Mutations of an antibody Fv against an Acinetobacter DUF4102 protein

The target was a DUF4102 domain-containing protein from Acinetobacter: MTTLAANLLTGIANISRLCMTQSDTDFEINMSLYPTKNELIIYVFKGGYAYAWRNPKKRIEKIRIDLSDPKLAAMNMFEAFTHIENMAKGHRKEAI

The starting design was an antibody Fv: VH: QVQLVQSGAEVKKPGASVKVSCKASGYDFDRYIDHWVRQAPGQGLEWMGYINSFIRLISYHQNFKDRVTMTRDTSISTAYMELSRLRSDDTAVYYCARSTGSYGKSPLKVIWGQGTTVTVSS VL: DIVMSQSPSSLSASVGDRVTITCKSSQSLFFSNTKLNKLAWYQQKPGKSPKLLIYWASNRASGVPDRFSGSGSGTDFTLTISSLQPEDFATYYCQQYYYDYTFGQGTKLEIK

Folding the sequences together gives this model.
């Protein structure tokens, strides 16, 4: 339990780093932690915040991670991290 | 494509430890998880756990969590699985496997090592 | 733990036969974020490492022949081989990857 709990906090920190280092005006990643629901939500704004809201069904990706199940949360964090990182890499390649 | 090459067969006595290595070579995935799976003679596949050093997430199966340690040395592209306090029923072929993420549209890909036979006998 | 139960444990069939292997999980593998089932099928021949056949319950992995198909959702899944070839005699495993990874007990497919 303690080792797995430490890994979840490490995962949250790594996703936060991704949000801070990979966002720009044309590709924004936000996250929200909801302690009373034991929930982490990550939002990806494809094309940037304002542009994405013009068609949110197509341009805003919402990734919900239930933190109350540590085994599921650990796997979902890996999959979310790699998915978001791939989108960020694709965004940077297109900008060049 | 990436190949996973495991260390050679081991013969151990009960109570000892074994450390199996899994070295990646060739063109690799950008991000992945390393799994360890064992198979006793004539038996099915038994997942032991994974390590994801990219976001530092580790999960061990309950049956092994008190005896297994999984580590990775990125400088030599090698993953390790160490199993302690060996018993005769730990005699098995031990596989490493490397998987990609499959979230969204990305396909799941899994590459397996060749297996390492560990024999535990007195 | 998610428990995976395969049926049958062994099966005898002839080249050209259609065979079906079933797999049940103790809880739903449907992942609501992606609307995909986190279920895979593997093939293993004696002395060899497993080979991924199907992921997301129904998607063939690269290089897997069209005669292999997967179906099902939630807790009930099926692997079908539409016309057996000599190279298909092997042991088949279902595997959940919803969070941890667990395998079914295996189904040994033998030549009749």
């Amino acid at each position: 339990m303690t080792t797995l709990a430490a890994n979840l906090l490490t995962g949250i920190a790594n996703i936060s780093r991704l949000c801070m280092t990979q966002s720009d005006t044309d590709f924004e990643i936000n996250m929200s932690l909801y302690p009373t629901k034991n929930e982490l939500i990550i939002y990806v704004f494809k094309g940037g915040y304002a542009y994405a809201w013009r068609n949110p069904k197509k341009r805003i990706e919402k990734i919900r991670i239930d933190l109350s199940d540590p085994k599921l949360a650990a796997m979902n964090m890996f999959e979310a991290f790699t998915h978001i990182e791939n989108m960020a890499k694709g965004h940077r390649k297109e900008a060049i | 494509q990436v190949q996973l090459v495991q260390s050679g067969a081991e013969v151990k006595k009960p109570g000892a430890s074994v450390k199996v290595s899994c070295k990646a070579s060739g063109y690799d995935f950008d991000r992945y998880i390393d799994h360890w799976v064992r198979q006793a003679p004539g038996q099915g596949l038994e997942w032991m756990g994974y390590i994801n050093s990219f976001i530092r997430l580790i999960s061990y199966h309950q049956n092994f969590k008190d005896r297994v340690t999984m580590t990775r040395d990125t400088s030599i592209s090698t993953a390790y699985m160490e199993l302690s306090r060996l018993r005769s029923d730990d005699t098995a072929v031990y596989y490493c496997a490397r998987s990609t993420g499959s979230y969204g549209k990305s396909p799941l890909k899994v590459i397996w090592g060749q297996g390492t036979t560990v024999t535990v006998s007195s | 733990d998610i428990v995976m139960s395969q049926s049958p444990s062994s099966l005898s069939a002839s080249v050209g036969d259609r065979v079906t292997i079933t797999c049940k999980s103790s809880q739903s593998l449907f992942f609501s974020n992606t609307k995909l089932n986190k279920l895979a099928w593997y093939q293993q021949k004696p002395g060899k490492s497993p080979k991924l056949l199907i992921y997301w319950a129904s998607n063939r992995a690269s290089g897997v022949p069209d005669r292999f198909s997967g179906s099902g959702s939630g807790t009930d899944f099926t692997l079908t081989i539409s016309s057996l070839q000599p190279e298909d005699f092997a042991t088949y495993y279902c595997q959940q990857y919803y969070y941890d990874y667990t395998f079914g007990q295996g189904t040994k497919l033998e030549i009749k």

All structures and binding outcomes were computed, and none was measured. Binder residues carry H: or L: for the heavy or light chain, target residues have no prefix, and numbering is sequential along each chain.

The Fv sat mainly on a helical stretch from Lys71 to Lys89. H:Ile33, H:Tyr50, H:Asn52 and L:Tyr101 gathered around Met75 and Phe78, while H:Tyr103 lay against Ile63, Glu79 and His83. Salt bridges joined H:Asp30 to Lys89, H:Arg31 to Glu85, L:Lys38 to Glu79 and L:Asp100 to Lys71. This design was the first incumbent, the best so far, from which mutants were made until one displaced it.

1. H:F54H/H:Y103W replaced a phenylalanine that grazed Asn14 and the tyrosine lying against Ile63, Glu79 and His83. Applied to the incumbent, the pair was predicted to disfavor binding. No reliable pose emerged, so neither mutation could be singled out.

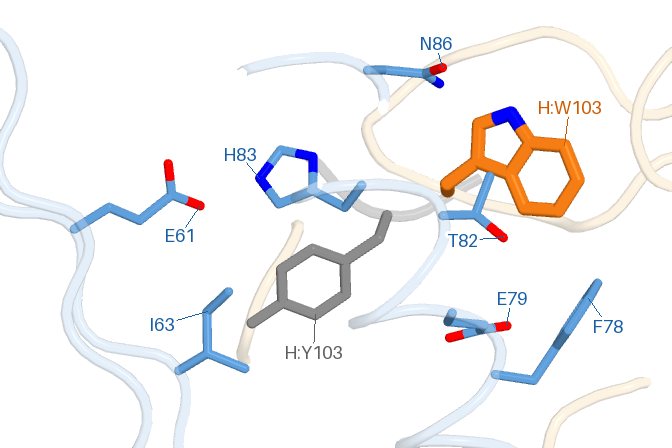
H:Y103W is shown with the old side chain gray, the new one orange, and target residues including Ile63, Glu79 and His83 blue. Dashes in these pictures mark polar contacts in a single prediction; the description keeps to bonds found in a majority of the models.

2. H:I58L/L:N33Y changed an isoleucine that brushed Leu4 and an asparagine hydrogen-bonded to the Arg64 backbone. For predicted binding, the combination was harmful. The mutant could not be placed with confidence, leaving loss of that hydrogen bond as only a possible cause.

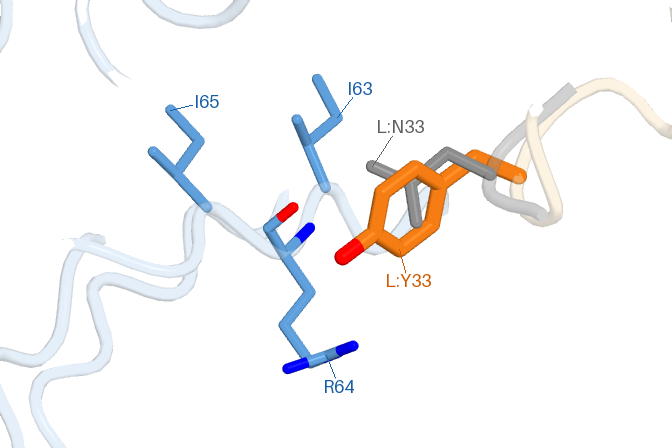
L:N33Y is overlaid on the incumbent's pose beside Ile63, Arg64 and Ile65.

3. H:Y32R/H:I33R replaced a tyrosine at the fringe of Phe78 and an isoleucine resting on Met75 and Phe78. The mutations were expected to leave the Fv binding less tightly. The pose was uncertain, but adjacent positive charges plausibly suited this nonpolar patch poorly.

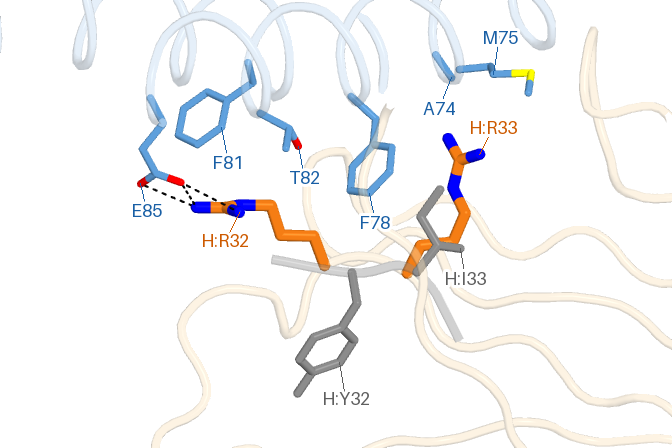
H:Y32R/H:I33R is shown with Met75, Phe78 and Thr82.

4. H:G101M/L:N33Q altered a glycine in slight contact with Phe78 and Thr82, and the asparagine bonded to the Arg64 backbone. The mutant was expected to fall short of the incumbent in binding. Without a dependable pose, crowding by methionine and a misplaced glutamine amide both remained conjectures.

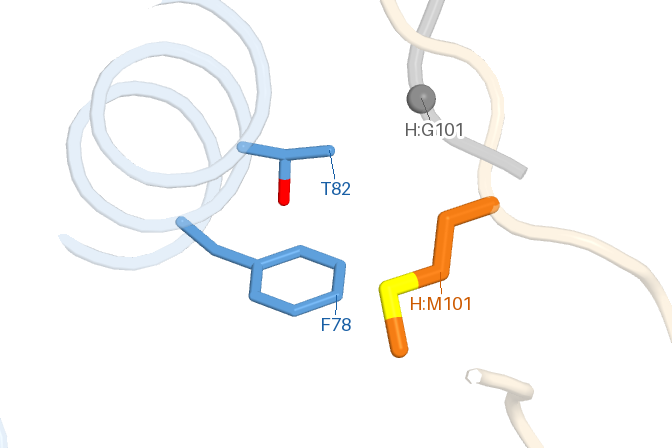
H:G101M is shown beside Phe78 and Thr82.

5. H:F54Q alone removed the ring that grazed Asn14. Applied to the incumbent, it was computed to disfavor binding. The complex could not be modelled confidently, and so faint an original contact did not explain the loss.

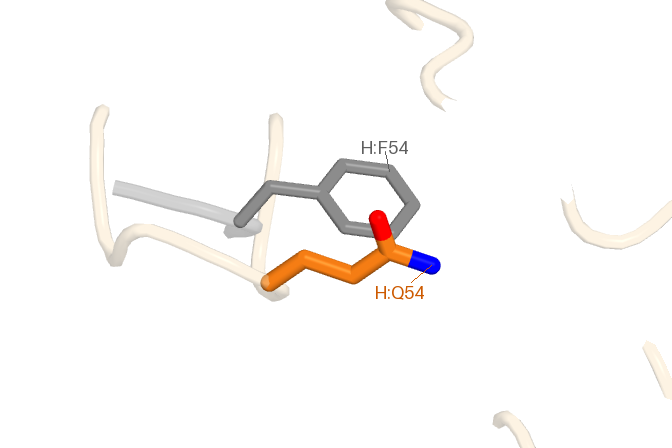
H:F54Q is shown with no target residue near enough to draw.

6. H:I55F replaced an isoleucine that only skimmed Thr10, Gly11, Asn14 and Met77. For predicted binding, it was highly beneficial, and the mutant became the incumbent. The phenylalanine nestled against Gly11, Asn14, Met77, Phe78 and Phe81. Its broad ring probably filled a largely nonpolar space between helical segments, where Gly11, lacking a side chain, left room.

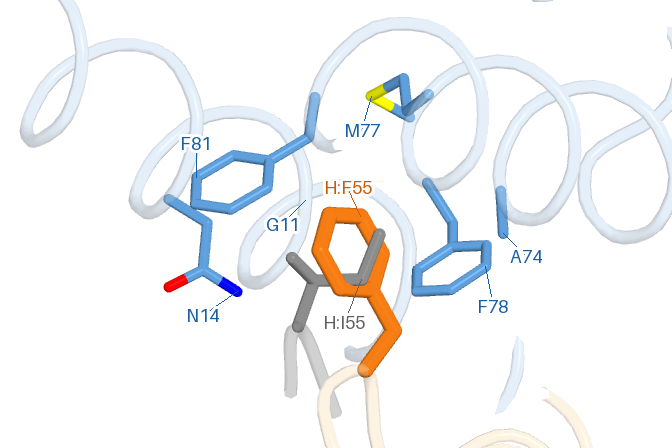
H:I55F is shown among Gly11, Asn14, Met77, Phe78 and Phe81.

7. H:N52L/H:S102K changed an asparagine lying on Phe78 and a serine that scarcely reached Glu79. By prediction, the pair left the Fv binding less tightly. Leucine touched Met75 and Phe78, lysine stayed marginal to Glu79, and H:Arg31 shifted from Phe78 to Phe81. The packing may have been disturbed, though by which mutation was unclear.

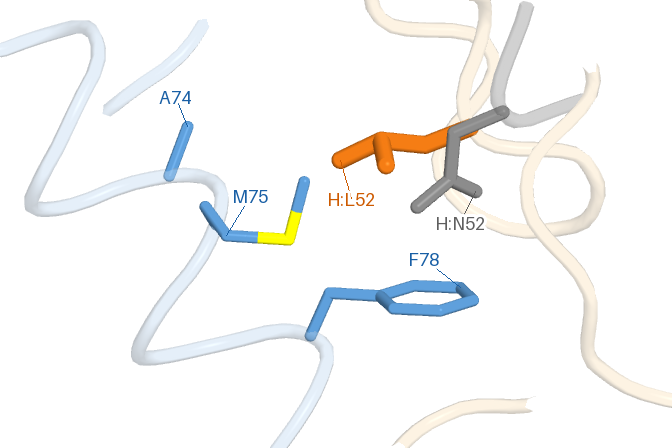
H:N52L is shown with Ala74, Met75 and Phe78.

8. H:Y103R replaced the tyrosine that, in this incumbent, leaned on Ile63 and His83. The mutant was expected to trail the incumbent in binding. Arginine lost those contacts and met Thr82 instead, suggesting that a flexible, charged chain could not reproduce the fit of the tyrosine ring.

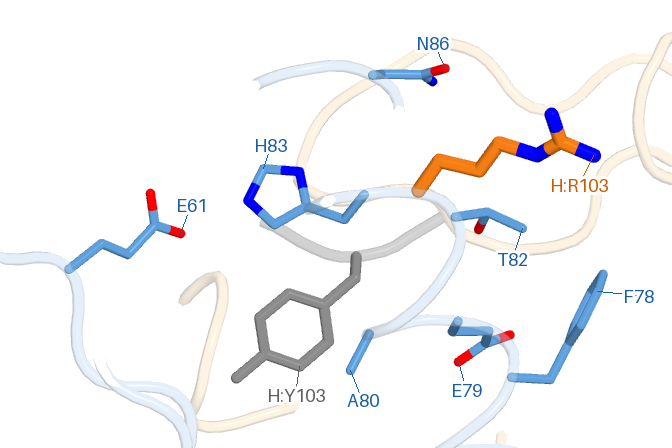
H:Y103R is shown with Glu79, Thr82 and His83.

9. H:Y50F/H:F55I removed the hydroxyl from a tyrosine on Met75, and the ring lodged among Gly11, Asn14, Met77, Phe78 and Phe81. Applied to the incumbent, the pair was predicted to disfavor binding strongly. H:Phe50 still touched Met75, but H:Ile55 lay against Asn7 and Ala74, and H:Asn52 lost Phe78. Given mutant 6, the reversal at H:55 was the likelier cause.

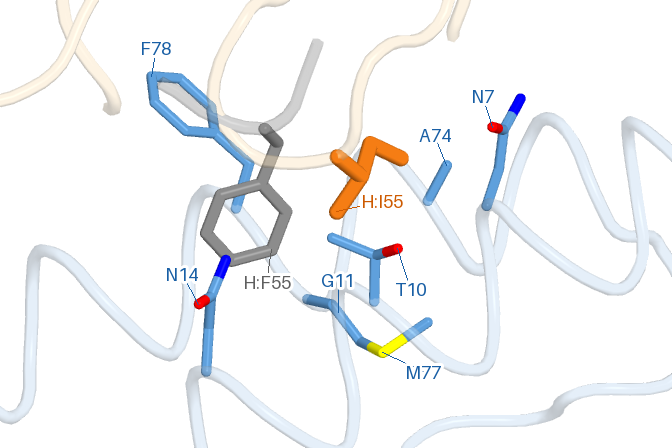
H:F55I is shown with Asn7, Gly11, Ala74 and Met77.

10. H:N52V/L:F31Y changed the asparagine on Phe78 and a phenylalanine on Asn76. For modelled binding, the pair was beneficial, and both mutations were carried forward. Each new residue kept its partner, while H:Arg56 gained a hydrogen bond to Thr10, H:Leu57 reached Met75 and L:Asn33 reached Ile63. Compact, nonpolar valine may have suited Phe78 better than asparagine or the longer leucine, but its share was not isolated.

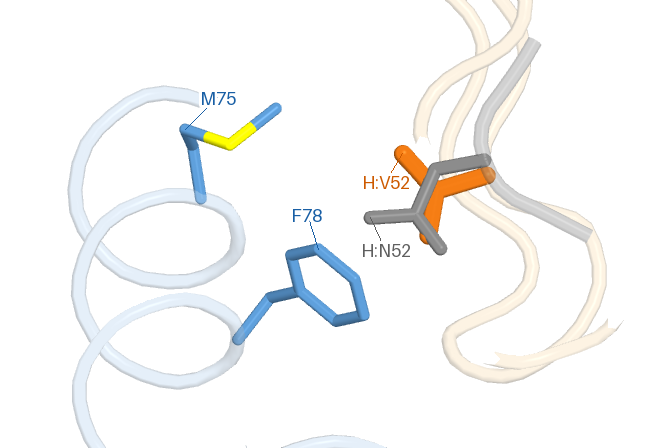
H:N52V is shown beside Met75 and Phe78.

11. H:R56K/H:G101A replaced the arginine bonded to Thr10 and a glycine whose backbone now hydrogen-bonded to Thr82. The mutations were expected to leave the Fv binding more tightly, and this mutant became the incumbent. Lysine merely brushed Asn7 and H:Phe54 lost contact with Asn14, but alanine fitted against Phe78, Glu79 and Thr82. Its methyl group plausibly filled a small gap, although neither mutation was tested alone.

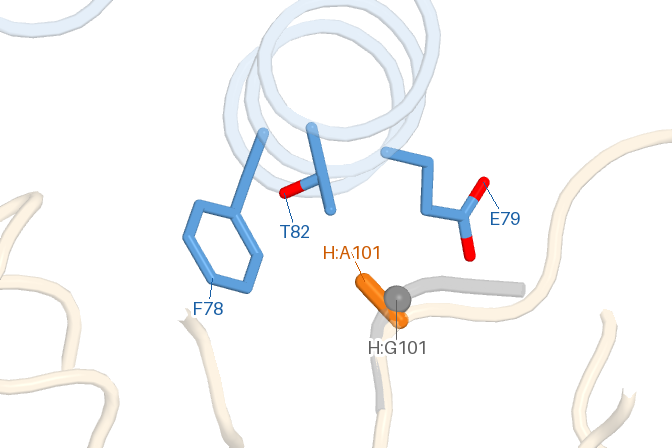
H:G101A is shown with Phe78, Glu79 and Thr82.

12. L:Y99D replaced a tyrosine that hydrogen-bonded to Asp69 and lay against it and Leu72. The mutant was expected to roughly equal the incumbent in binding, and was not retained. Aspartate kept the Leu72 contact but brought a like charge near Asp69, and H:Ser59 lost its hydrogen bond to Lys71. The contacts did not explain this tolerance.

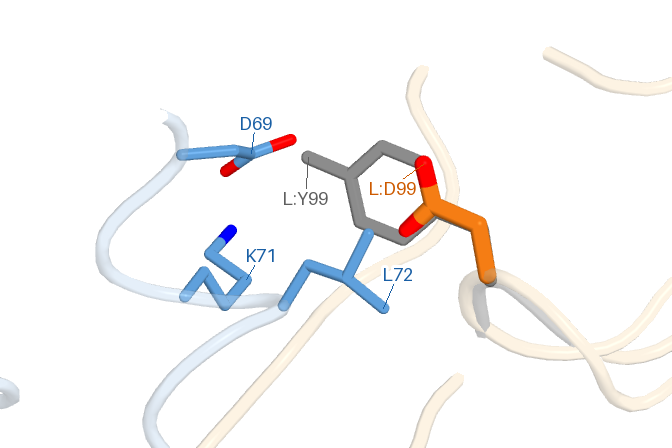
L:Y99D is shown with Asp69, Lys71 and Leu72.

13. L:D100L removed the aspartate paired with Lys71. It was predicted to be about binding-neutral, and the incumbent stayed. Leucine found no lasting partner, and H:Ser59 also let go of Lys71. These interactions perhaps contributed little, as is common where water competes for charged groups.

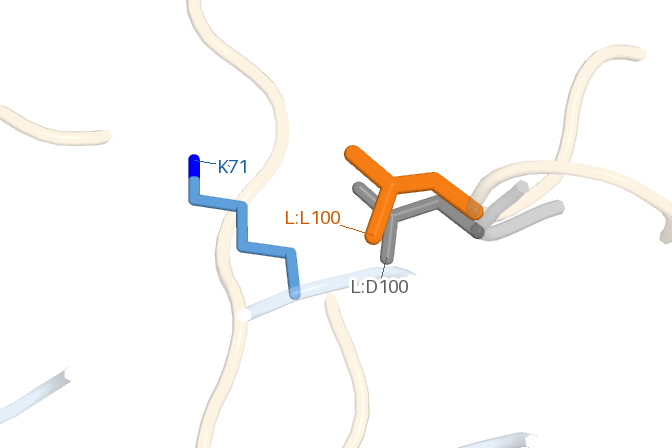
L:D100L is shown beside Lys71.

14. H:S59W/H:A101Y enlarged the serine bonded to Lys71 and the alanine set against Phe78, Glu79 and Thr82. For computed binding, the pair was very harmful. Tryptophan touched Leu4 and Lys71 without the hydrogen bond, tyrosine kept Phe78 and Thr82 but lost Glu79, and the light chain gave up contacts with Arg64 and Asp69. Bulk at either site may have shifted the Fv.

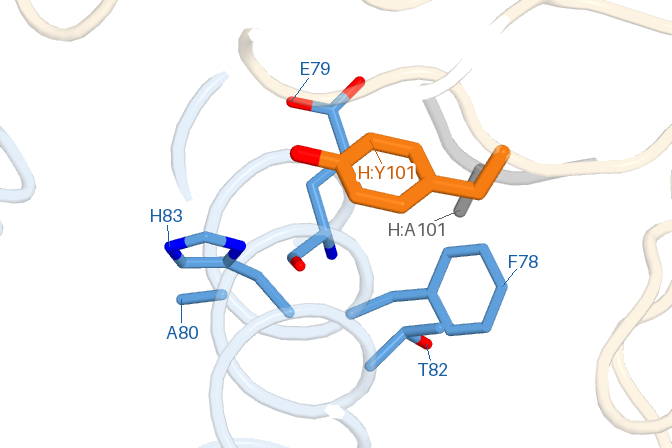
H:A101Y is shown with Phe78, Glu79, Thr82 and His83.

15. H:S102K/L:K38N changed the serine at the edge of Glu79 and the lysine salt-bridged to it. By prediction, the pair left the Fv binding far less tightly. H:Lys102 formed its own bridge to Glu79, but L:Asn38 made no stable contact and H:Ala101 lost Glu79. The position of the positive charge apparently mattered, though either mutation could have caused the loss.

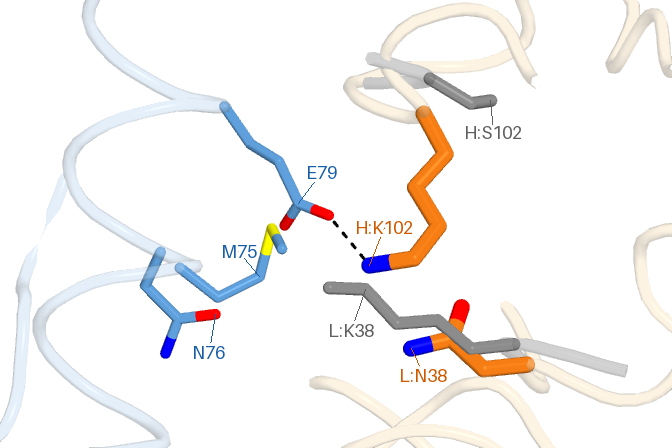
H:S102K/L:K38N is shown with Met75, Asn76 and Glu79.

The best design overall was mutant 11, carrying H:N52V/H:I55F/H:R56K/H:G101A/L:F31Y. It had a confidently modelled interface and was predicted to bind far better than the start.

Its sequence was: VH: QVQLVQSGAEVKKPGASVKVSCKASGYDFDRYIDHWVRQAPGQGLEWMGYIVSFFKLISYHQNFKDRVTMTRDTSISTAYMELSRLRSDDTAVYYCARSTASYGKSPLKVIWGQGTTVTVSS VL: DIVMSQSPSSLSASVGDRVTITCKSSQSLFYSNTKLNKLAWYQQKPGKSPKLLIYWASNRASGVPDRFSGSGSGTDFTLTISSLQPEDFATYYCQQYYYDYTFGQGTKLEIK

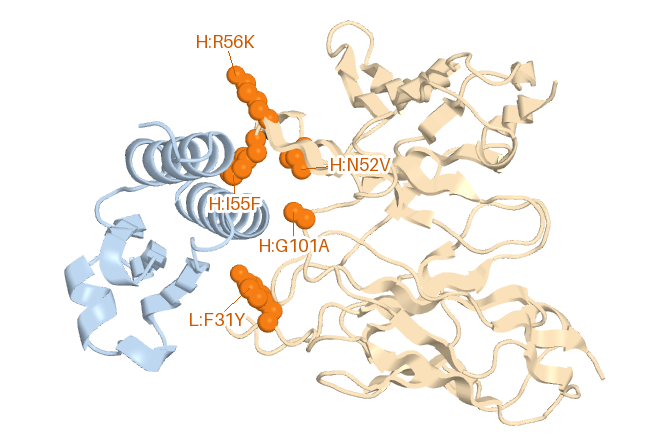
The whole final complex is shown with the target pale blue, the binder pale orange, and side chains differing from the start as orange spheres.

Against this target, the predictions favored close nonpolar packing around Met75, Met77, Phe78 and Phe81. The clearest preference was for phenylalanine at H:55, spanning from that surface to Gly11 and Asn14. Single mutations also supported keeping H:Phe54 and H:Tyr103. Paired mutations pointed, less certainly, to small nonpolar side chains, valine at H:52 and alanine at H:101, and to lysine at L:38 as the partner of Glu79. L:99 and L:100 each tolerated a substitution that removed polar contacts. The predictions disfavored designs with arginines facing Met75 and Phe78, bulky residues at H:101, or lysine at H:102, even when that lysine made a new salt bridge.